User: A leucine on a loop beside a helical surface marks this site on a DUF3717 domain-containing protein from Burkholderiaceae. The binder is a nanobody.

Target: MPSDTYSISELEIAINYWRERFPSRGDELALCPEASALATLYASMIVHAQQTFSFQEQNGRVRAALDAAYEVLQR

Starting nanobody: QVQLVETGGGLVQPGGSLRLSCTASGFTISGNHMTWYRQAPGKQRELVAVINPDGSSANYTDSVRGRFTISRDNTKNMVYLQMNSLKPEDTAVYYCNVLFKDSWGQGTQVTVSS

Folding the sequences together gives this model.
Amino acid sequence: MPSDTYSISELEIAINYWRERFPSRGDELALCPEASALATLYASMIVHAQQTFSFQEQNGRVRAALDAAYEVLQR
Amino acid sequence: QVQLVETGGGLVQPGGSLRLSCTASGFTISGNHMTWYRQAPGKQRELVAVINPDGSSANYTDSVRGRFTISRDNTKNMVYLQMNSLKPEDTAVYYCNVLFKDSWGQGTQVTVSS
Repeated sequence: MPSDTYSISELEIAINYWRERFPSRGDELALCPEASALATLYASMIVHAQQTFSFQEQNGRVRAALDAAYEVLQR
Repeated sequence: QVQLVETGGGLVQPGGSLRLSCTASGFTISGNHMTWYRQAPGKQRELVAVINPDGSSANYTDSVRGRFTISRDNTKNMVYLQMNSLKPEDTAVYYCNVLFKDSWGQGTQVTVSS
């Protein structure tokens, strides 16, 4: 049974999954919507020195992006 | 070529205010999380504020929350940091950047001293 608790490292892995699937190019640095939603959470964790987060507490966009990444990556 | 130029720093008394500006060139900031970092002498550079691509969400470290406000103007390709109620411990070189980029400009010096 997968844990409800994600580490910041697991979030980084999910962000990189989406960045590799939809890479930015040239002078366009923009992230895809999934990577962008996860990056907002990531930035919040960094500024608050937070190492973990609860999946159930996140909004639906974050939860869907994590689920889709980890369905492929096998958590 | 990607460039970020910080301006607006200076010497200010405790309790004073400054507004920092960041002008980006060589890319559009639209679609990017924009950040402000600071680095005090002898310390590591620390992230103090971040704003999401459309400006609807901003996050701050506890030490600056309520005193600093990050904002952006995507039409002018600029990012700002409004700094109020400044304290001596805010003394640092301030840098703006794009989240996940490791290329830095010169920064702008902020000195808070009586």

How do they meet?

Reply: The structures and outcomes here are computed predictions, plausible but untested. Numbering is sequential along each chain, not by an antibody scheme. That leucine, the target's Leu29, meets binder Phe27, Asn32 and Lys101. Binder His33 hydrogen-bonds to target Thr40, and binder Phe100 lies against target Ile15, Leu31, Ala39 and Tyr42. The nanobody's framework reaches target Ile46, Val47 and His48.

User: Do the binder mutations G31F and F100V strengthen or weaken binding?

Reply: They are predicted to weaken it greatly, leaving no reliable pose. Valine probably cannot fill the hydrophobic patch Phe100 covers, while phenylalanine at 31 may crowd target Ala30 and Leu31. Either could be responsible.

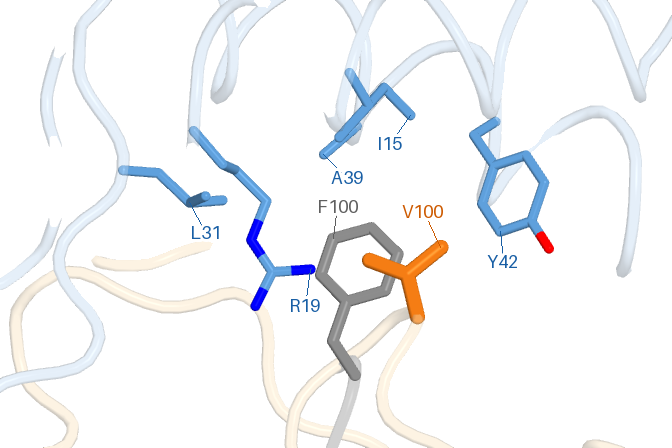
F100V near target Ile15, Leu31, Ala39 and Tyr42, with the old side chain gray, the new one orange and target residues blue. These views use one predicted model apiece and draw its polar contacts as dashes; the text goes by what most predictions agree on, which may be fewer bonds.

User: Does N32I with H33L and P53S outperform the start?

Reply: No, it is predicted to underperform, and its placement is uncertain. Leucine cannot make His33's hydrogen bonds to target Thr40, a plausible cost, though the other mutations may contribute.

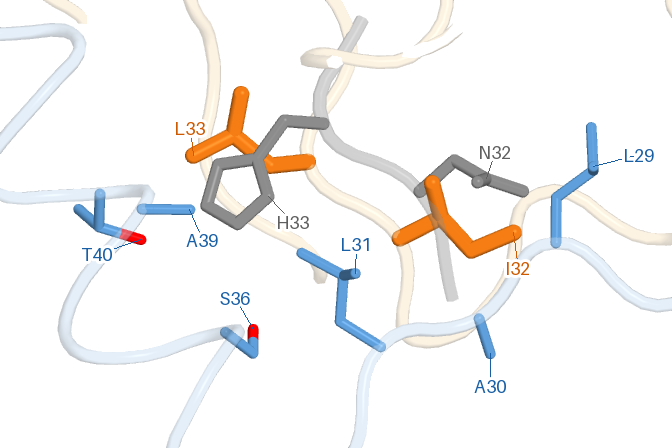
H33L and N32I near target Leu29, Ser36 and Thr40.

User: What is the net effect of N32L with H33V?

Reply: A large predicted loss, with no dependable pose. Both side chains become purely hydrophobic, which might suit target Leu29 but offers nothing to the hydroxyls of target Ser36 and Thr40.

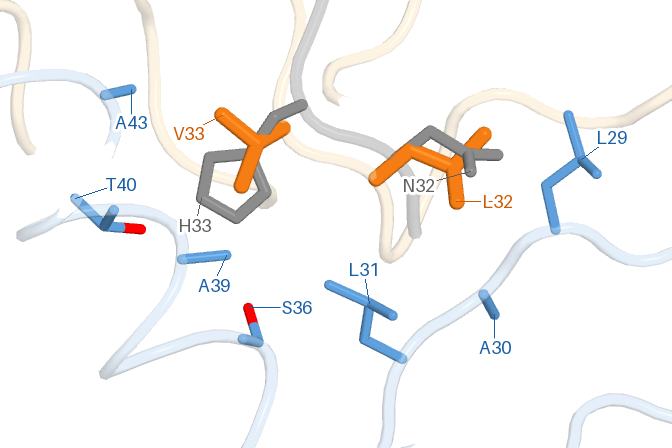
H33V and N32L near target Leu29, Ser36 and Thr40.

User: Do T28N, N32D and N59Y help or hurt?

Reply: They hurt predicted binding, and the pose is unresolved. Asp32 puts a charge where asparagine meets target Leu29, and Tyr59 adds bulk where asparagine meets target Ser44. Their effects cannot be separated.

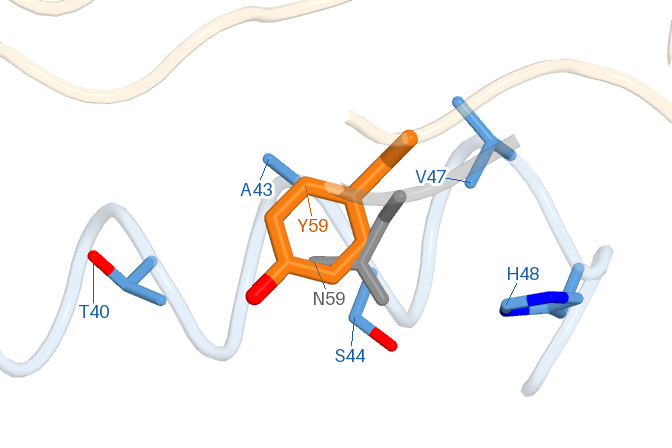
N59Y near target Ser44, Val47 and His48.

User: Does N32V alone beat the start?

Reply: Yes, it is predicted to bind better and becomes the current lead. Valine keeps asparagine's contact with target Leu29, perhaps as a better hydrophobic match. Binder Phe100 loses target Leu31 and binder Lys101 loses Leu29, so contacts alone don't explain the gain.

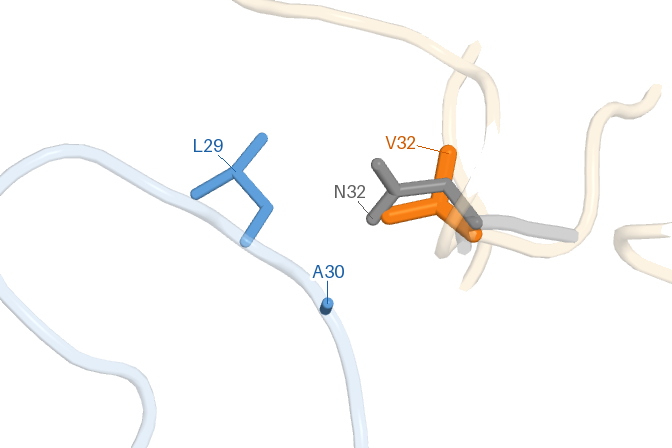
N32V beside target Leu29 and Ala30.

User: What is the net result of adding H33Y, L99H and F100L?

Reply: A large computed loss, without a trustworthy pose. The step replaces both the histidine bonded to target Thr40 and the ring against target Ile15, Ala39 and Tyr42, and makes position 99 polar near target Ala43.

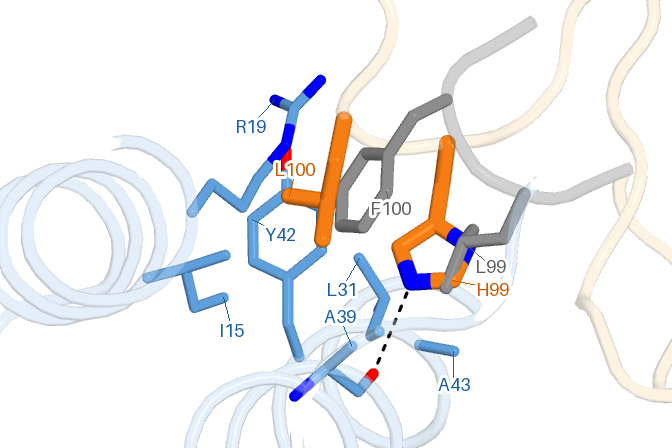
F100L and L99H near target Ile15, Ala39, Tyr42 and Ala43.

User: Is binding stronger or weaker with G31L and H33D?

Reply: Much weaker, by prediction, and no convincing pose emerges. Aspartate can accept hydrogen bonds, but is short and charged, probably a poor substitute for a ring against target Ala39 and Thr40. Leucine also adds bulk near the target loop.

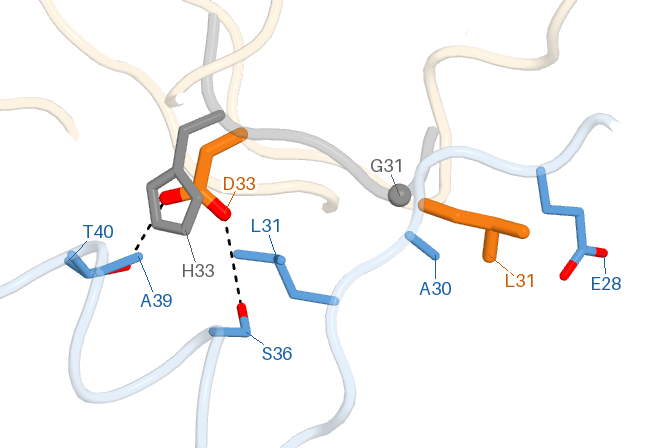
H33D and G31L near target Ala30, Leu31, Ala39 and Thr40.

User: Does F27I with N52D and S57N outperform the current lead?

Reply: No, predicted performance is on par, so the current lead stays. Ile27 meets target Leu29 as phenylalanine does, and Asp52 gains a hydrogen bond to target Thr40, which position 57 still only grazes. Binder Phe100 regains target Leu31 while binder Thr61 loses target Val47, so the changes may cancel.

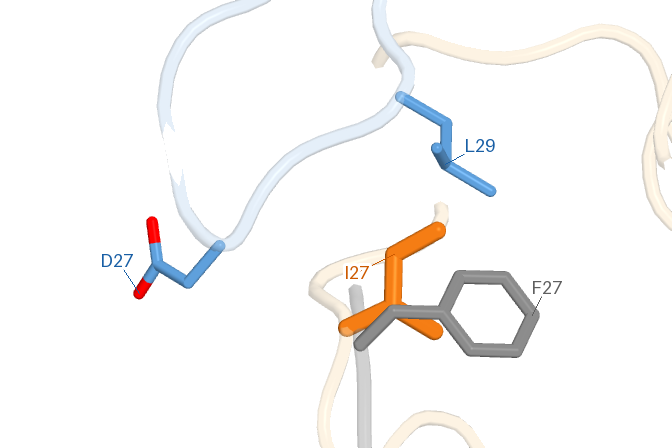
F27I beside target Asp27 and Leu29.

User: What do V50I, V98T and L99H do overall?

Reply: They bring a large predicted loss and an uncertain pose. Isoleucine enlarges a contact with target Ala43. The others put polar groups near target Leu29, Ala39 and Ala43, whose side chains cannot hydrogen-bond.

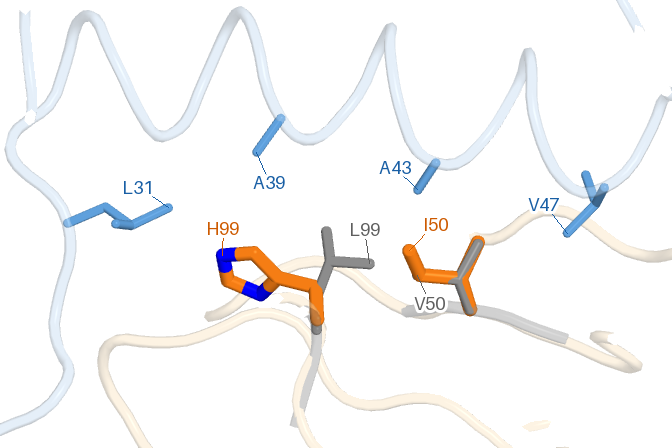
V50I and L99H, laid onto the earlier design's pose, near target Ala39, Ala43 and Val47.

User: Does H33S strengthen or weaken binding?

Reply: It is predicted to weaken it sharply, with no reliable pose. This isolates His33, which rests on target Ser36, Ala39 and Thr40 and bonds to Thr40. Serine is polar but probably too short to do both jobs.

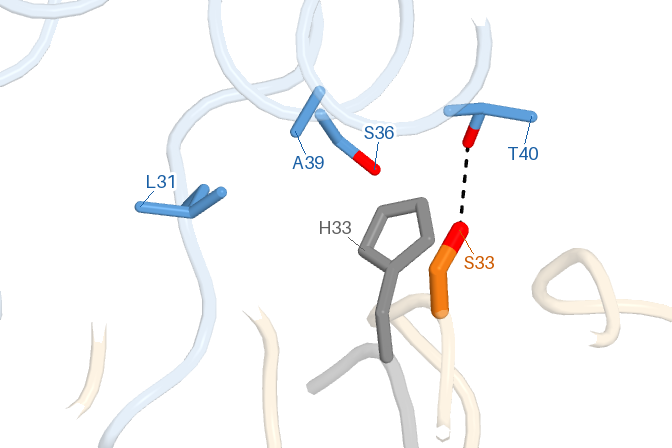
H33S near target Ser36, Ala39 and Thr40.

User: Is V50I alone an improvement?

Reply: No, it is expected to underperform. Isoleucine touches target Ala43 just as valine does and gains no new partner, suggesting little room for the extra carbon.

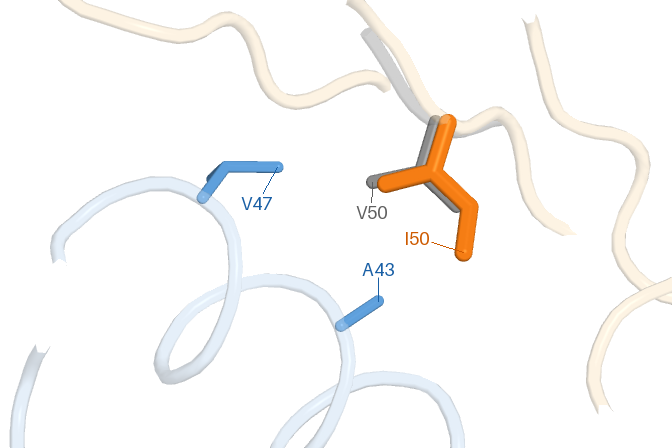
V50I beside target Ala43 and Val47.

User: What is the net effect of V50P with K101Y?

Reply: A predicted gain, making this the current lead. Compact Pro50 keeps target Ala43 and adds Val47. Tyr101 lies against target Leu29, where lysine has no steady contact. Binder Arg65 also regains its hydrogen bond to target His48, and binder Phe100 its contact with target Leu31. Both mutations plausibly improve hydrophobic fit, but neither can be credited alone.

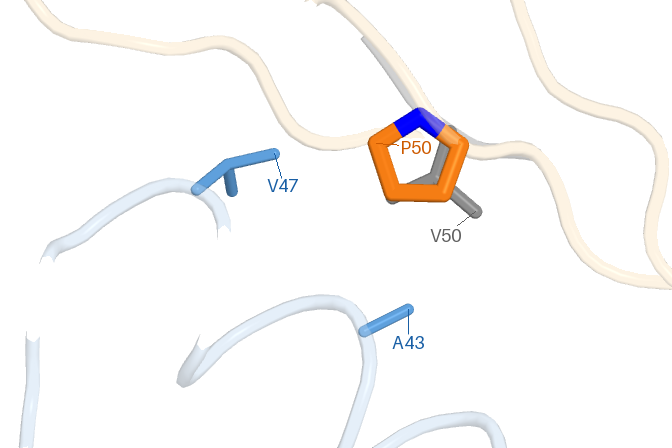
V50P beside target Ala43 and Val47.

User: Do I29V, G31S and V32N raise or lower affinity?

Reply: They raise predicted affinity, and all carry forward. The restored Asn32 keeps target Leu29 and adds a hydrogen bond to target Ala30's backbone, which valine's side chain cannot make. Binder Ser31 only brushes Ala30, and binder position 29 still has no steady contact. Binder His33 switches its hydrogen bonds from target Thr40 to Ser36. The best residue at 32 seems to depend on its surroundings.

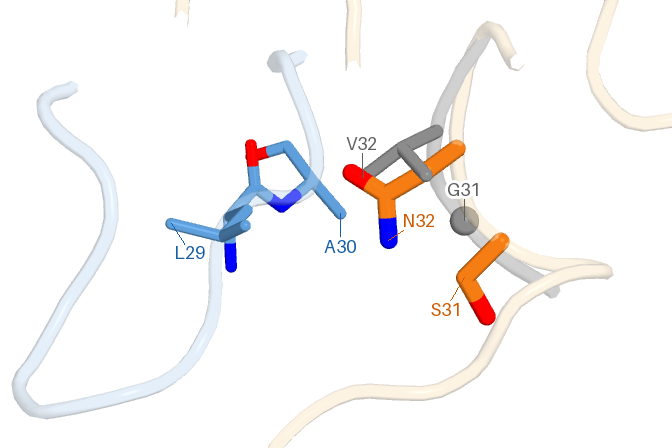
V32N and G31S beside target Leu29 and Ala30.

User: Does G26H with H33F and F100S outperform the current lead?

Reply: No, it falls far behind in prediction and has no dependable pose. Phe33 cannot hydrogen-bond to target Ser36, and Ser100 gives up the ring that covers target Ile15, Arg19, Leu31, Ala39 and Tyr42. Position 26 starts out only skimming target Asp27.

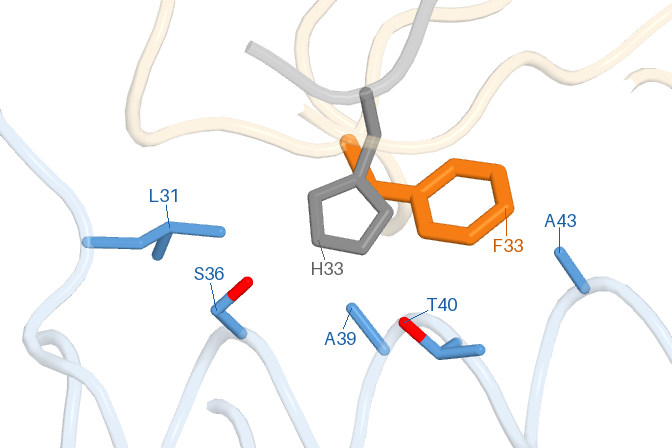
H33F near target Ser36, Ala39 and Thr40.

User: What does H33Y do by itself?

Reply: It causes a large predicted loss. Tyrosine lies against target Thr40 and Ala43, giving up Ala39 and the hydrogen bonds to Ser36. Binder Asn59 shifts from target Ser44 and His48 to Val47. The longer ring seems to displace the interface, despite a new bond from binder Phe100's backbone to target Arg19.

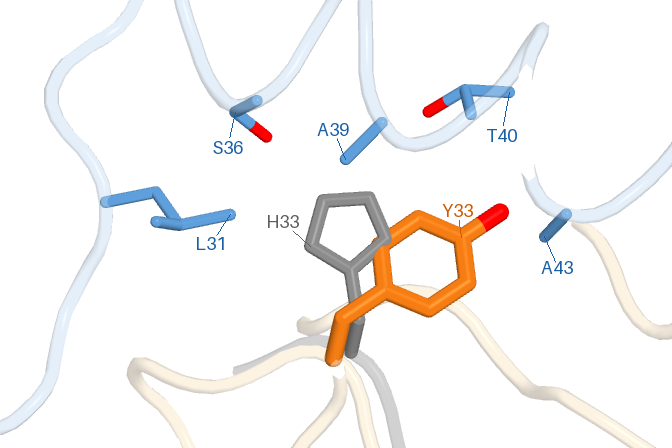
H33Y near target Ser36, Ala39, Thr40 and Ala43.

User: Do P53N, N59Q and Y101P tighten or loosen binding?

Reply: They are predicted to loosen it greatly. Asn53 gains a hydrogen bond to target Ser36, but Pro101 loses target Leu29, and Gln59 trades target His48 for Val47. Binder Arg65 also loses its bond to His48. Those losses apparently outweigh the new bond.

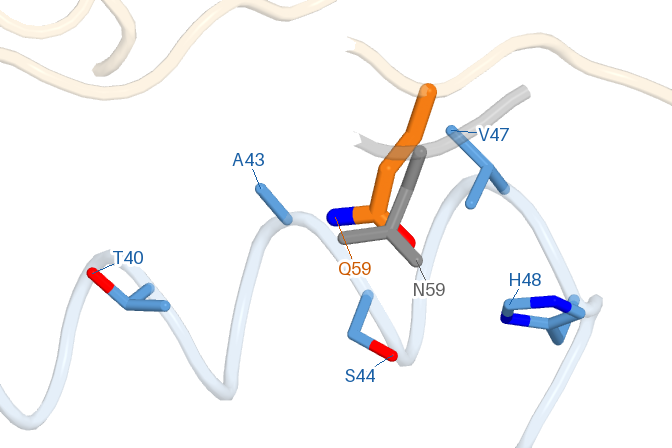
N59Q near target Ser44, Val47 and His48.

User: Is G26P with L99I better than the current lead?

Reply: No, it is modelled as far worse. Pro26 loses glycine's faint contact with target Asp27, and Ile99, like leucine, only grazes the target. Binder Asn32 and His33 trade their bonds to target Ala30 and Ser36 for bonds to Leu29 and Thr40. Backbone strain is possible, but the contacts don't explain so large a drop.

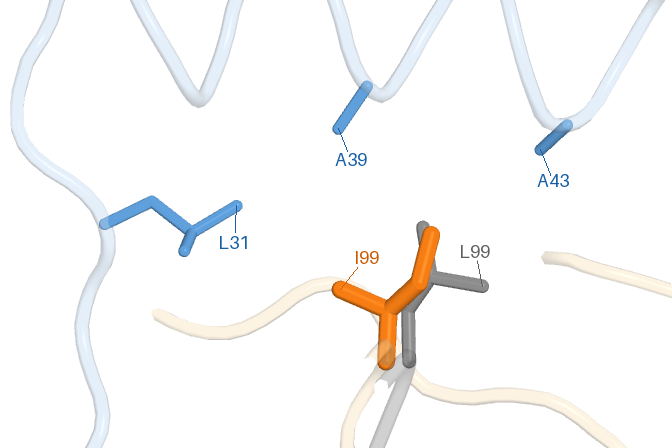
L99I near target Leu31, Ala39 and Ala43.

User: What is the net effect of N52L?

Reply: A large predicted loss. Leucine touches target Thr40 as asparagine does, but binder His33 moves its hydrogen bond from target Ser36 to Thr40, and binder Leu47 loses target Val47. A small polar residue at 52 may help seat His33.

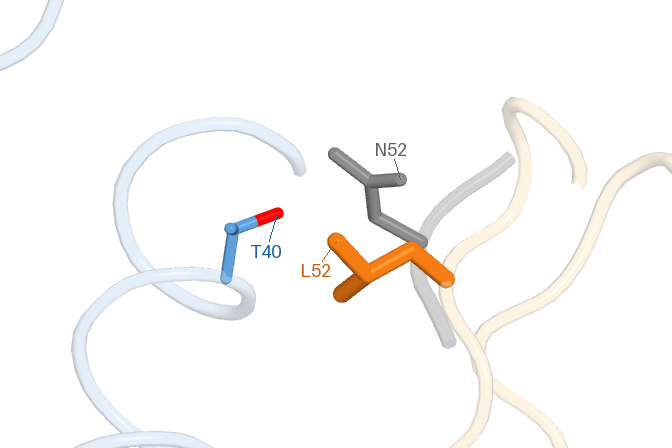
N52L beside target Thr40.

User: Do F27L, P53T and L99W strengthen or weaken binding?

Reply: They weaken predicted binding greatly, leaving the pose uncertain. Tryptophan may be too large where leucine skims target Ala39 and Ala43, though the changes near target Leu29 and Ser36 could also matter.

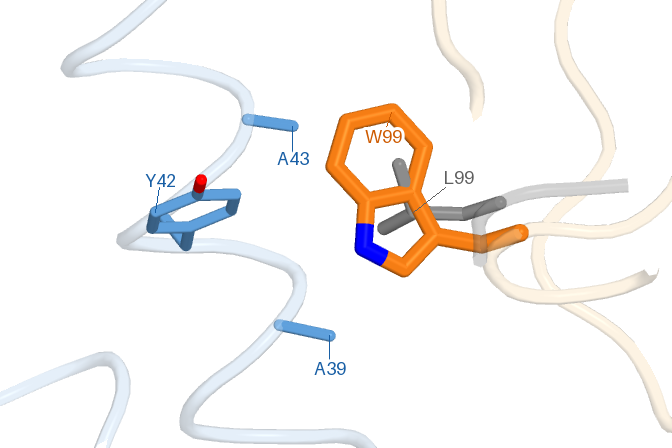
L99W near target Ala39, Tyr42 and Ala43.

User: Which design is best overall?

Reply: The one carrying I29V, G31S, V50P and K101Y, with Asn32 restored. It is predicted to bind far better than the start, with a confidently modelled interface.

Final nanobody: QVQLVETGGGLVQPGGSLRLSCTASGFTVSSNHMTWYRQAPGKQRELVAPINPDGSSANYTDSVRGRFTISRDNTKNMVYLQMNSLKPEDTAVYYCNVLFYDSWGQGTQVTVSS

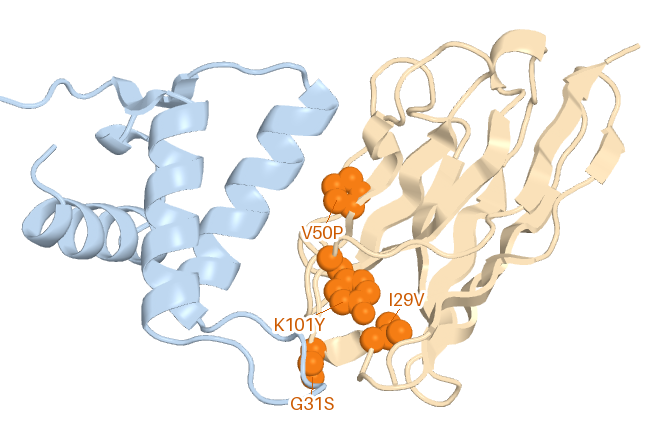
The final complex, target pale blue and binder pale orange, with side chains that differ from the start as orange spheres.

User: What does this target want from a binder?

Reply: The predictions favor histidine at binder position 33, resting on target Ala39 and Thr40 and hydrogen-bonding to Ser36 or Thr40. They favor Phe100 over the patch around target Ile15 and Tyr42, although it is never changed alone.

Target Leu29 suits hydrophobic neighbors such as binder Phe27 and Tyr101, with binder Asn32 bonding to the loop backbone. Along the helix, the predictions favor compact Pro50 against target Ala43 and Val47, a small polar residue at 52 beside target Thr40, and binder Leu47, Asn59 and Arg65 covering target Ser44, Ile46, Val47 and His48.

They disfavor replacing His33, enlarging position 50 or putting leucine at 52. Changes to binder Leu99 also fare poorly, though always alongside other mutations.